# Designing a minibinder for the zebrafish DOCK11 PH domain

The target is the PH domain of Dedicator of cytokinesis protein 11 from Danio rerio.

Target sequence: GVMKQGWLQKANINSSLSVSMKVFKRRYFYLSQLPDGSYILNSYKDEKNYKESKGSIYLDSCIDVVPCPKMRRNGFELKMQERYSHYLAADSEAEMEDWVNTIKQALL

Starting binder sequence: QRRRRNLSKKQREELMDEIHAEINKMVLSYHRKQFEKARGEGAPYTEDEFDNFDDNYDDRGAEELEAEIKAYIAAAQ

The predicted pose of the binder on its target:
Amino acid sequence: GVMKQGWLQKANINSSLSVSMKVFKRRYFYLSQLPDGSYILNSYKDEKNYKESKGSIYLDSCIDVVPCPKMRRNGFELKMQERYSHYLAADSEAEMEDWVNTIKQALL
Amino acid sequence: QRRRRNLSKKQREELMDEIHAEINKMVLSYHRKQFEKARGEGAPYTEDEFDNFDDNYDDRGAEELEAEIKAYIAAAQ
């Protein structure tokens, strides 16, 4: 089932360049638990367009989630076992904290 | 030379938002030029097609773009 959903801005992942050069795009995210008990964060262009998933982040590969205000206002980082982090930003500090806390619960 | 040193917290946040918005425009403009080169000059496309290209674009080696962004940041602060 869906644990949390909402709009976030997400940086493109496909670059070794500094985060200041990354484009942030507004995407609608769903945090859901899969049948095997693991968690997935799926992104879409909006909350109504299920046909065109923009990407999936499998949280079983996620090491940590941390606030990242120096990167962007209301920003947070998903640290992955891979080299590249995912960088996101919420619309408010309260929403950022709720995303971080919810994802931390999923990582336990 | 030391510009905007006396900005309030709110004013600094607004300035940083403006800087980030301009950087997004600069990067997207660069990526769009690369997309158009790859498709061929004058080939039509949709914004969805560009968005998908941009999501996956690897901008390693974009030294000219990086230099432009750094110059902009220095001038804007």
């Amino acid at each position: 089932g869906v644990m949390k959903q909402g709009w976030l801005q997400k940086a493109n992942i496909n670059s070794s360049l500094s985060v200041s050069m990354k484009v942030f795009k507004r995407r609608y995210f769903y945090l859901s638990q899969l049948p095997d008990g693991s968690y997935i964060l799926n992104s879409y262009k909006d909350e109504k367009n299920y046909k065109e998933s923009k990407g999936s982040i499998y949280l079983d590969s996620c090491i940590d989630v941390v606030p990242c205000p120096k990167m962007r206002r209301n920003g947070f980082e998903l640290k992955m076992q891979e080299r590249y982090s995912h960088y996101l930003a919420a619309d408010s500090e309260a929403e950022m904290e709720d995303w971080v806390n919810t994802i931390k619960q999923a990582l336990l | 030379q030391r510009r905007r040193r006396n900005l309030s917290k709110k004013q600094r946040e607004e300035l940083m938002d403006e800087i980030h918005a301009e950087i997004n425009k600069m990067v997207l403009s660069y990526h769009r030029k690369q997309f158009e080169k790859a498709r061929g000059e004058g080939a039509p496309y949709t914004e969805d097609e560009f968005d998908n290209f941009d999501d996956n674009y690897d901008d390693r080696g974009a030294e000219e773009l990086e230099a432009e962004i750094k110059a902009y940041i220095a001038a804007a602060q």

All structures and outcomes here are computational predictions, judged at the binding interface rather than measured.

## Candidate 1

Problem: Say whether D55P raises predicted binding.

Solution: It doesn't; it lowers it sharply. Binder D55, in helix 3, forms salt bridges with target K25, R27 and K54, a positive patch on the strands. With proline, the binder cannot be placed reliably on the target. Proline removes the charge and can disrupt a helix, and either may be responsible.

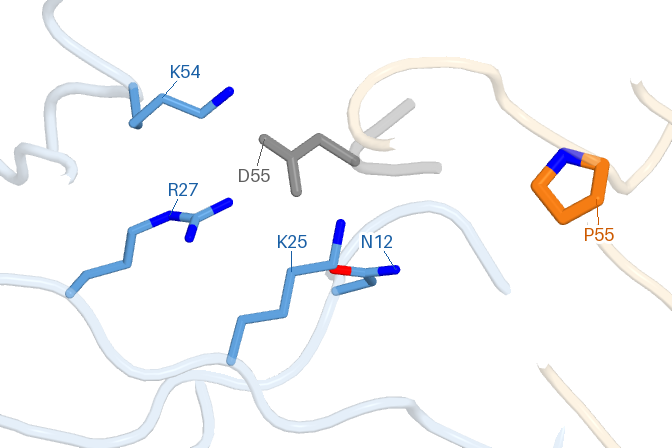
D55P laid onto the earlier design's pose, with the old side chain in gray, the new one in orange and target N12, K25, R27 and K54 in blue. Dashes in these pictures mark polar contacts in a single prediction; a bond that most other predictions lack is treated as absent in the text.

## Candidate 2

Problem: If the binder carried L28A, would its predicted binding get stronger?

Solution: No, it would weaken instead. Binder L28, in helix 2, rests against target V23, a hydrophobic loop residue, and alanine appears too short to reach it. Elsewhere, binder I73 gains target M21, but binder D51 and D54 loosen their hold on target K25, and binder D59 leaves target L17.

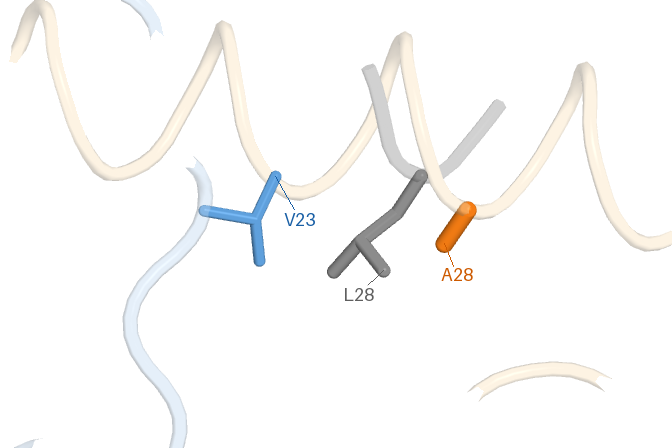
L28A beside target V23.

## Candidate 3

Problem: Is the L28Y variant predicted to be a stronger binder than the running best?

Solution: No, weaker. Tyrosine keeps leucine's contact with target V23 and extends to K25. However, binder N24 loses its hydrogen bond to the backbone of target F24, while binder D51 loses a backbone hydrogen bond to K25 and D54 stops packing against it. The larger ring may unsettle these neighbours.

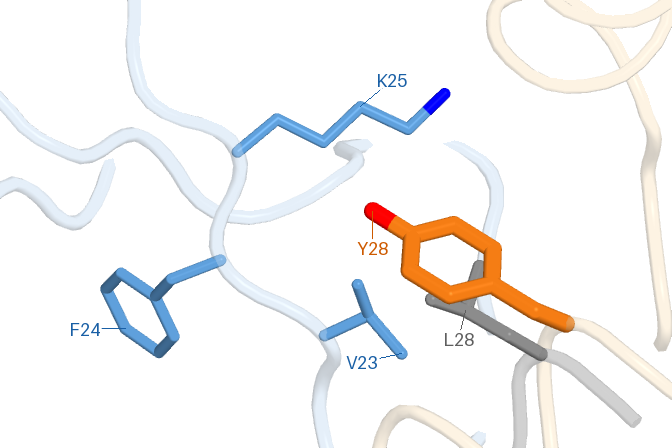
L28Y with target V23, F24 and K25.

## Candidate 4

Problem: Does the H20W variant outperform the running best at predicted binding?

Solution: No, it underperforms. Binder H20, in helix 2, lies against target R72, and tryptophan covers both R72 and R73. Aromatic rings often pair well with arginine, but here the hydrogen bond from binder N24 to the target F24 backbone disappears, suggesting that the extra bulk shifts the helix.

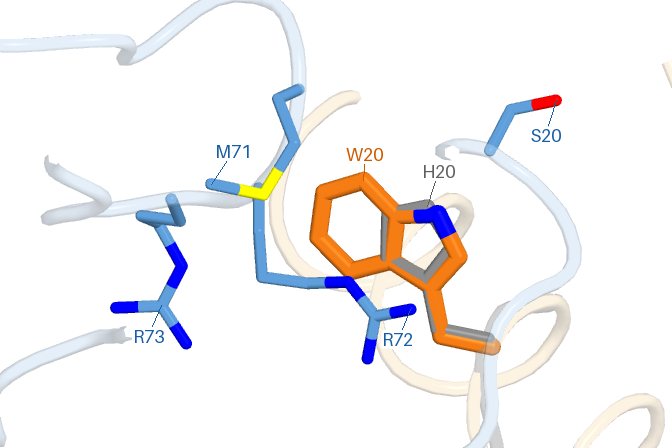
H20W with target S20, M71, R72 and R73.

## Candidate 5

Problem: How would predicted binding shift if the binder took on Y57S?

Solution: It would likely weaken a great deal. Binder Y57, in the loop after helix 3, only grazes target N14, and serine brushes N12, N14 and S15. Binder D51 loses its backbone hydrogen bond to target K25. These changes hardly explain so large a drop; the tyrosine may help shape the binder's own loop.

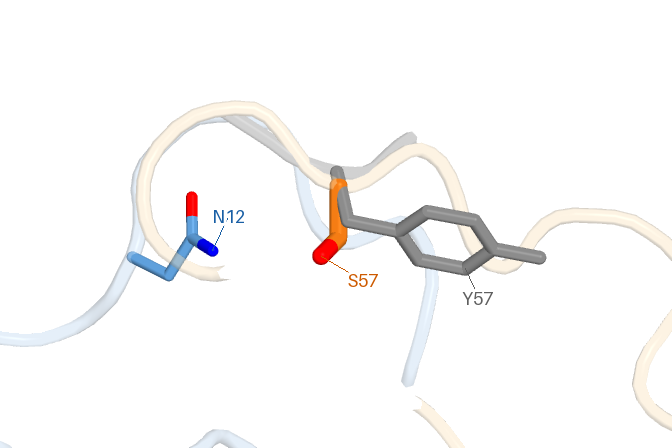
Y57S near target N12.

## Candidate 6

Problem: Say whether I23A raises predicted binding.

Solution: It doesn't; it lowers it. Binder I23, in helix 2, makes only glancing contact with target S20, and alanine has no lasting partner on the target. So small a contact is an incomplete explanation, and isoleucine may also support the binder's hydrophobic core.

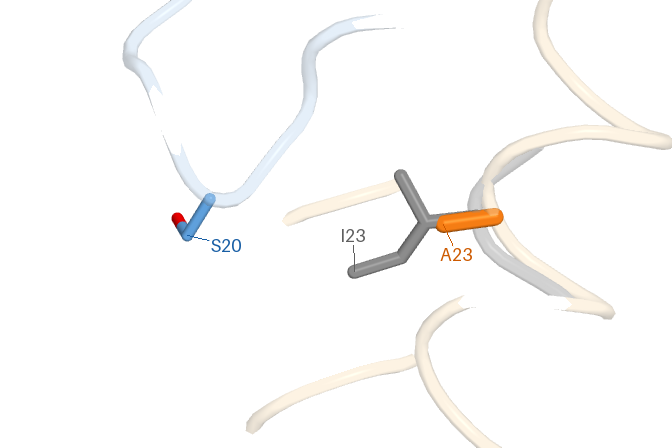
I23A near target S20.

## Candidate 7

Problem: If the binder carried D17Q, would its predicted binding get stronger?

Solution: No, it would become much weaker. Binder D17, in helix 2, forms a salt bridge with R73 in a target loop. Glutamine is longer and neutral, and the variant has no dependable bound arrangement. The charge pair probably helps position this end of the helix.

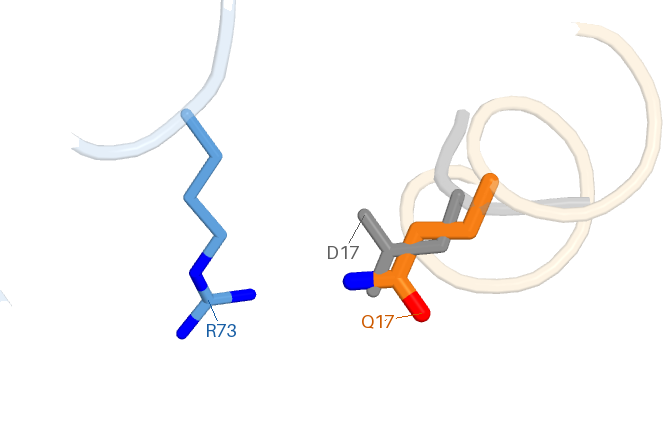
D17Q beside target R73.

## Candidate 8

Problem: Is the D17G variant predicted to be a stronger binder than the running best?

Solution: No, weaker. Glycine gives up the salt bridge to target R73, and binder E13, a helical turn away, also loses contact with that arginine. Both neutral replacements fall short, which points to a need for the negative charge, although the contacts do not show why glycine costs less than glutamine.

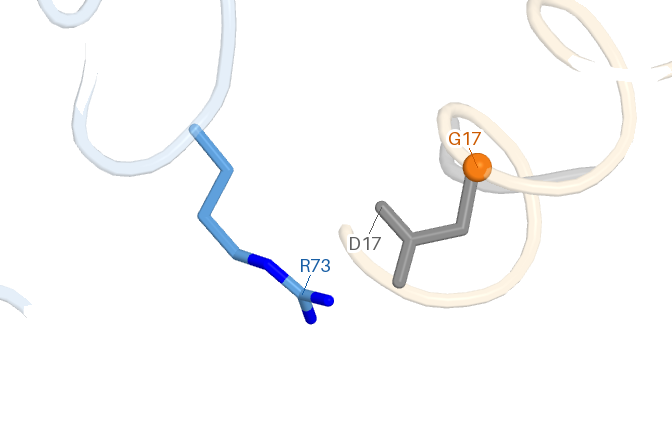
D17G beside target R73.

## Candidate 9

Problem: Does the L65A variant outperform the running best at predicted binding?

Solution: No, it underperforms. At binder position 65, in helix 4, neither leucine nor alanine touches the target consistently. Binder D59 does shift from target L17 to S16, so the effect is probably indirect, with leucine supporting the helix and the preceding loop.

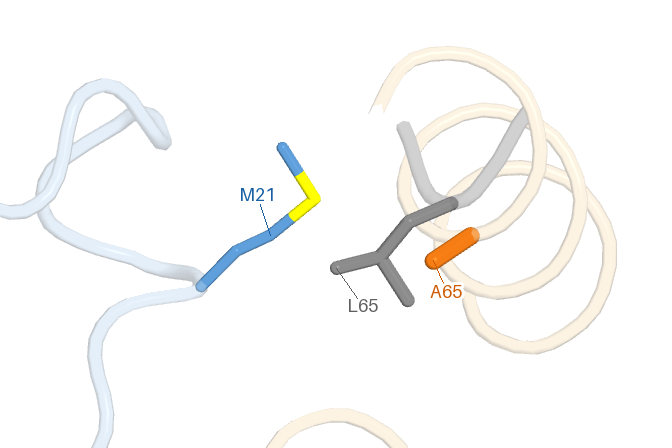
L65A with target M21.

## Candidate 10

Problem: How would predicted binding shift if the binder took on E66H?

Solution: It would likely weaken. Binder E66, in helix 4, lies against target M21, whereas histidine meets target L17 instead. Glutamate's flexible carbon chain may suit the methionine better than a rigid ring does, and losing negative charge may also hurt against this lysine- and arginine-rich surface.

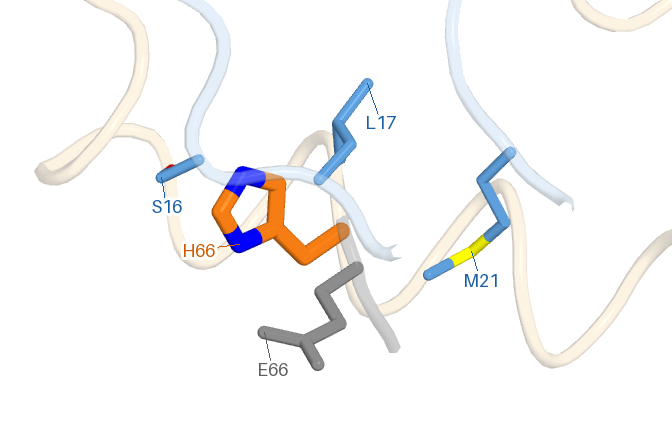
E66H with target S16, L17 and M21.

## Candidate 11

Problem: Say whether I69L raises predicted binding.

Solution: It does. Binder I69, in helix 4, contacts target M21, while leucine reaches both L17 and M21, and binder I73 joins in against M21. Leucine is similarly hydrophobic but branches farther from the backbone, which seems to fit this greasy target loop better. I69L is carried forward into the running best.

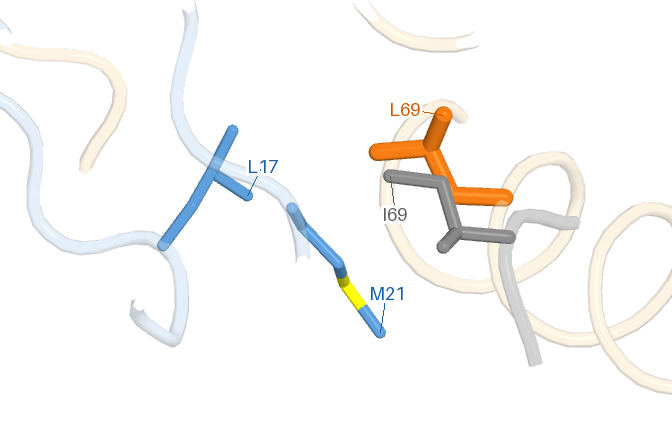
I69L with target L17 and M21.

## Candidate 12

Problem: If the binder carried L28F, would its predicted binding get stronger?

Solution: No, it would weaken greatly instead. Like tyrosine, phenylalanine keeps target V23 and adds K25, and binder E66 regains contact with target M21. These gains do not explain the drop. With alanine and both rings faring worse than leucine, the position appears to favor a medium-sized aliphatic side chain.

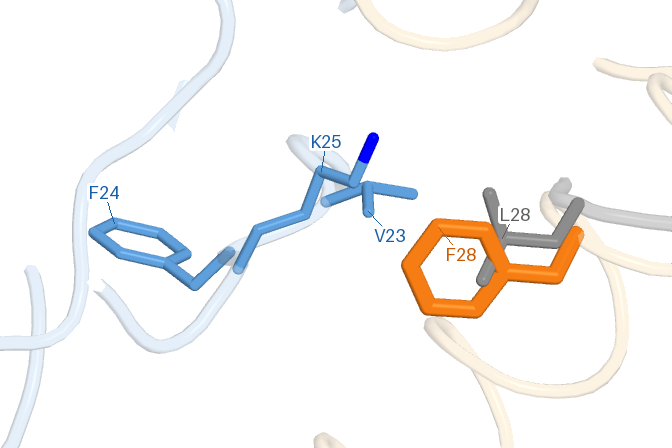
L28F with target V23, F24 and K25.

## Candidate 13

Problem: Is the D54S variant predicted to be a stronger binder than the running best?

Solution: Yes, stronger. Binder D54, in helix 3, hydrogen-bonds to target N12 through both backbone and side chain, and lies against target K25 in a salt bridge. Serine keeps the backbone bond to N12 and hydrogen-bonds to K25. Binder E66 picks up target M21, while binder V27 leaves target L17 and binder R60 loses a backbone hydrogen bond to target S16.

Because binder D51 and D55 already pair with K25, a small neutral residue may relieve crowding among negative charges. D54S joins I69L in the running best.

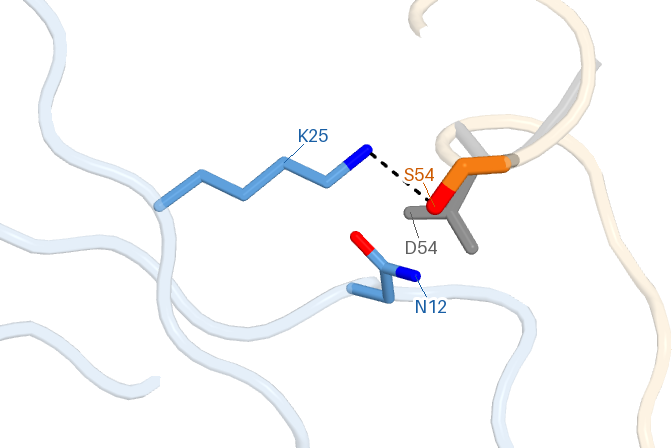
D54S with target N12 and K25.

## Candidate 14

Problem: Does the D55W variant outperform the running best at predicted binding?

Solution: No, it underperforms. Tryptophan spreads over target K10, A11, N12, K25 and R27, and the residue hydrogen-bonds to target N12 and the backbone of K54. Yet aspartate's salt bridges to K25, R27 and K54 are gone. Taken with the proline result, this suggests that the patch needs opposite charge more than broad coverage.

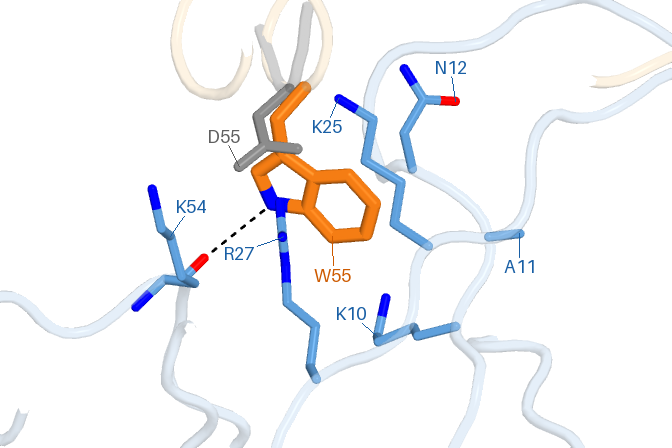
D55W with target K10, A11, N12, K25, R27 and K54.

## Candidate 15

Problem: How would predicted binding shift if the binder took on D51E?

Solution: It would likely weaken. Binder D51, in helix 3, forms salt bridges with target K25, R27 and K54, and its backbone hydrogen-bonds to K25. Glutamate abandons these and pairs with target K45. The charge is unchanged, so aspartate's shorter reach probably matters.

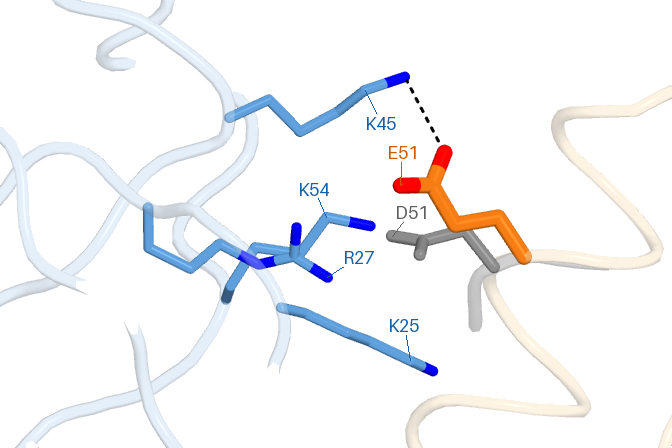
D51E with target K25, R27, K45 and K54.

## Candidate 16

Problem: Say whether R60V raises predicted binding.

Solution: It does. At binder position 60, in the loop before helix 4, arginine and valine each just skim target S16. The changes lie next door: binder D58 gains backbone hydrogen bonds with S16, while binder D59 loses hydrogen bonds to S16 and its packing against target S15. Valine may settle the loop in a better shape, and removing a positive charge may suit this basic target. R60V is carried forward.

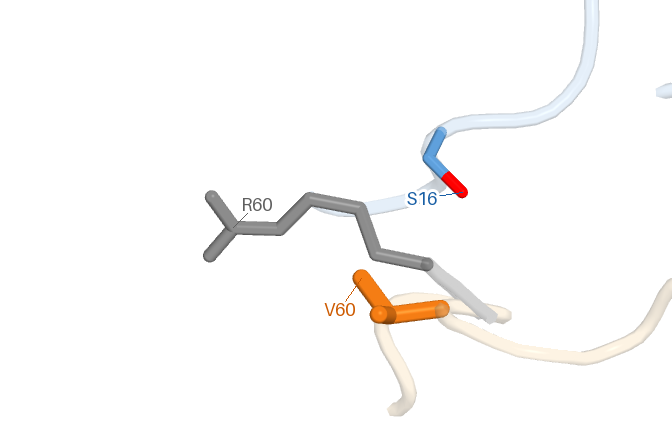
R60V beside target S16.

## The resulting design

The best design overall combines I69L, D54S and R60V. It is predicted to bind far better than the starting design, and its interface is modelled with confidence.

Final binder sequence: QRRRRNLSKKQREELMDEIHAEINKMVLSYHRKQFEKARGEGAPYTEDEFDNFSDNYDDVGAEELEAELKAYIAAAQ

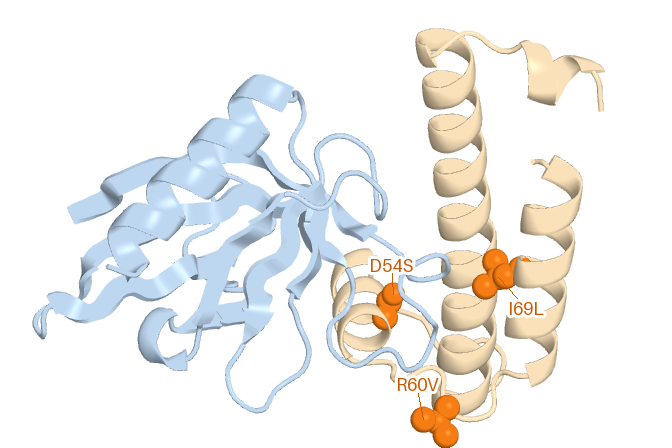
The whole final complex, with the target in pale blue, the binder in pale orange and the side chains that differ from the start as orange spheres.

## What does this target want from a binder?

The predictions favor well-placed negative charge: aspartates at binder positions 51 and 55 facing target K25, R27 and K54, and another at 17 facing target R73. Beside the main patch, binder position 54 does better with a small, neutral serine that hydrogen-bonds to target N12 and K25.

They also favor closely fitted packing on the target's loops, with binder L28 against target V23, binder L69 and E66 against the L17 and M21 region, and binder H20 against target R72. Binder N24 adds a hydrogen bond to the target F24 backbone, and valine is preferred to arginine at binder position 60, beside the residues that bond to target S15 and S16.

The predictions argue against neutralizing binder D17 or D55, lengthening D51, placing bulky aromatics at 20 or 28, or putting histidine at 66. They also discourage shrinking L28, or trimming I23, Y57 and L65, which seem to matter despite little direct contact with the target at the start.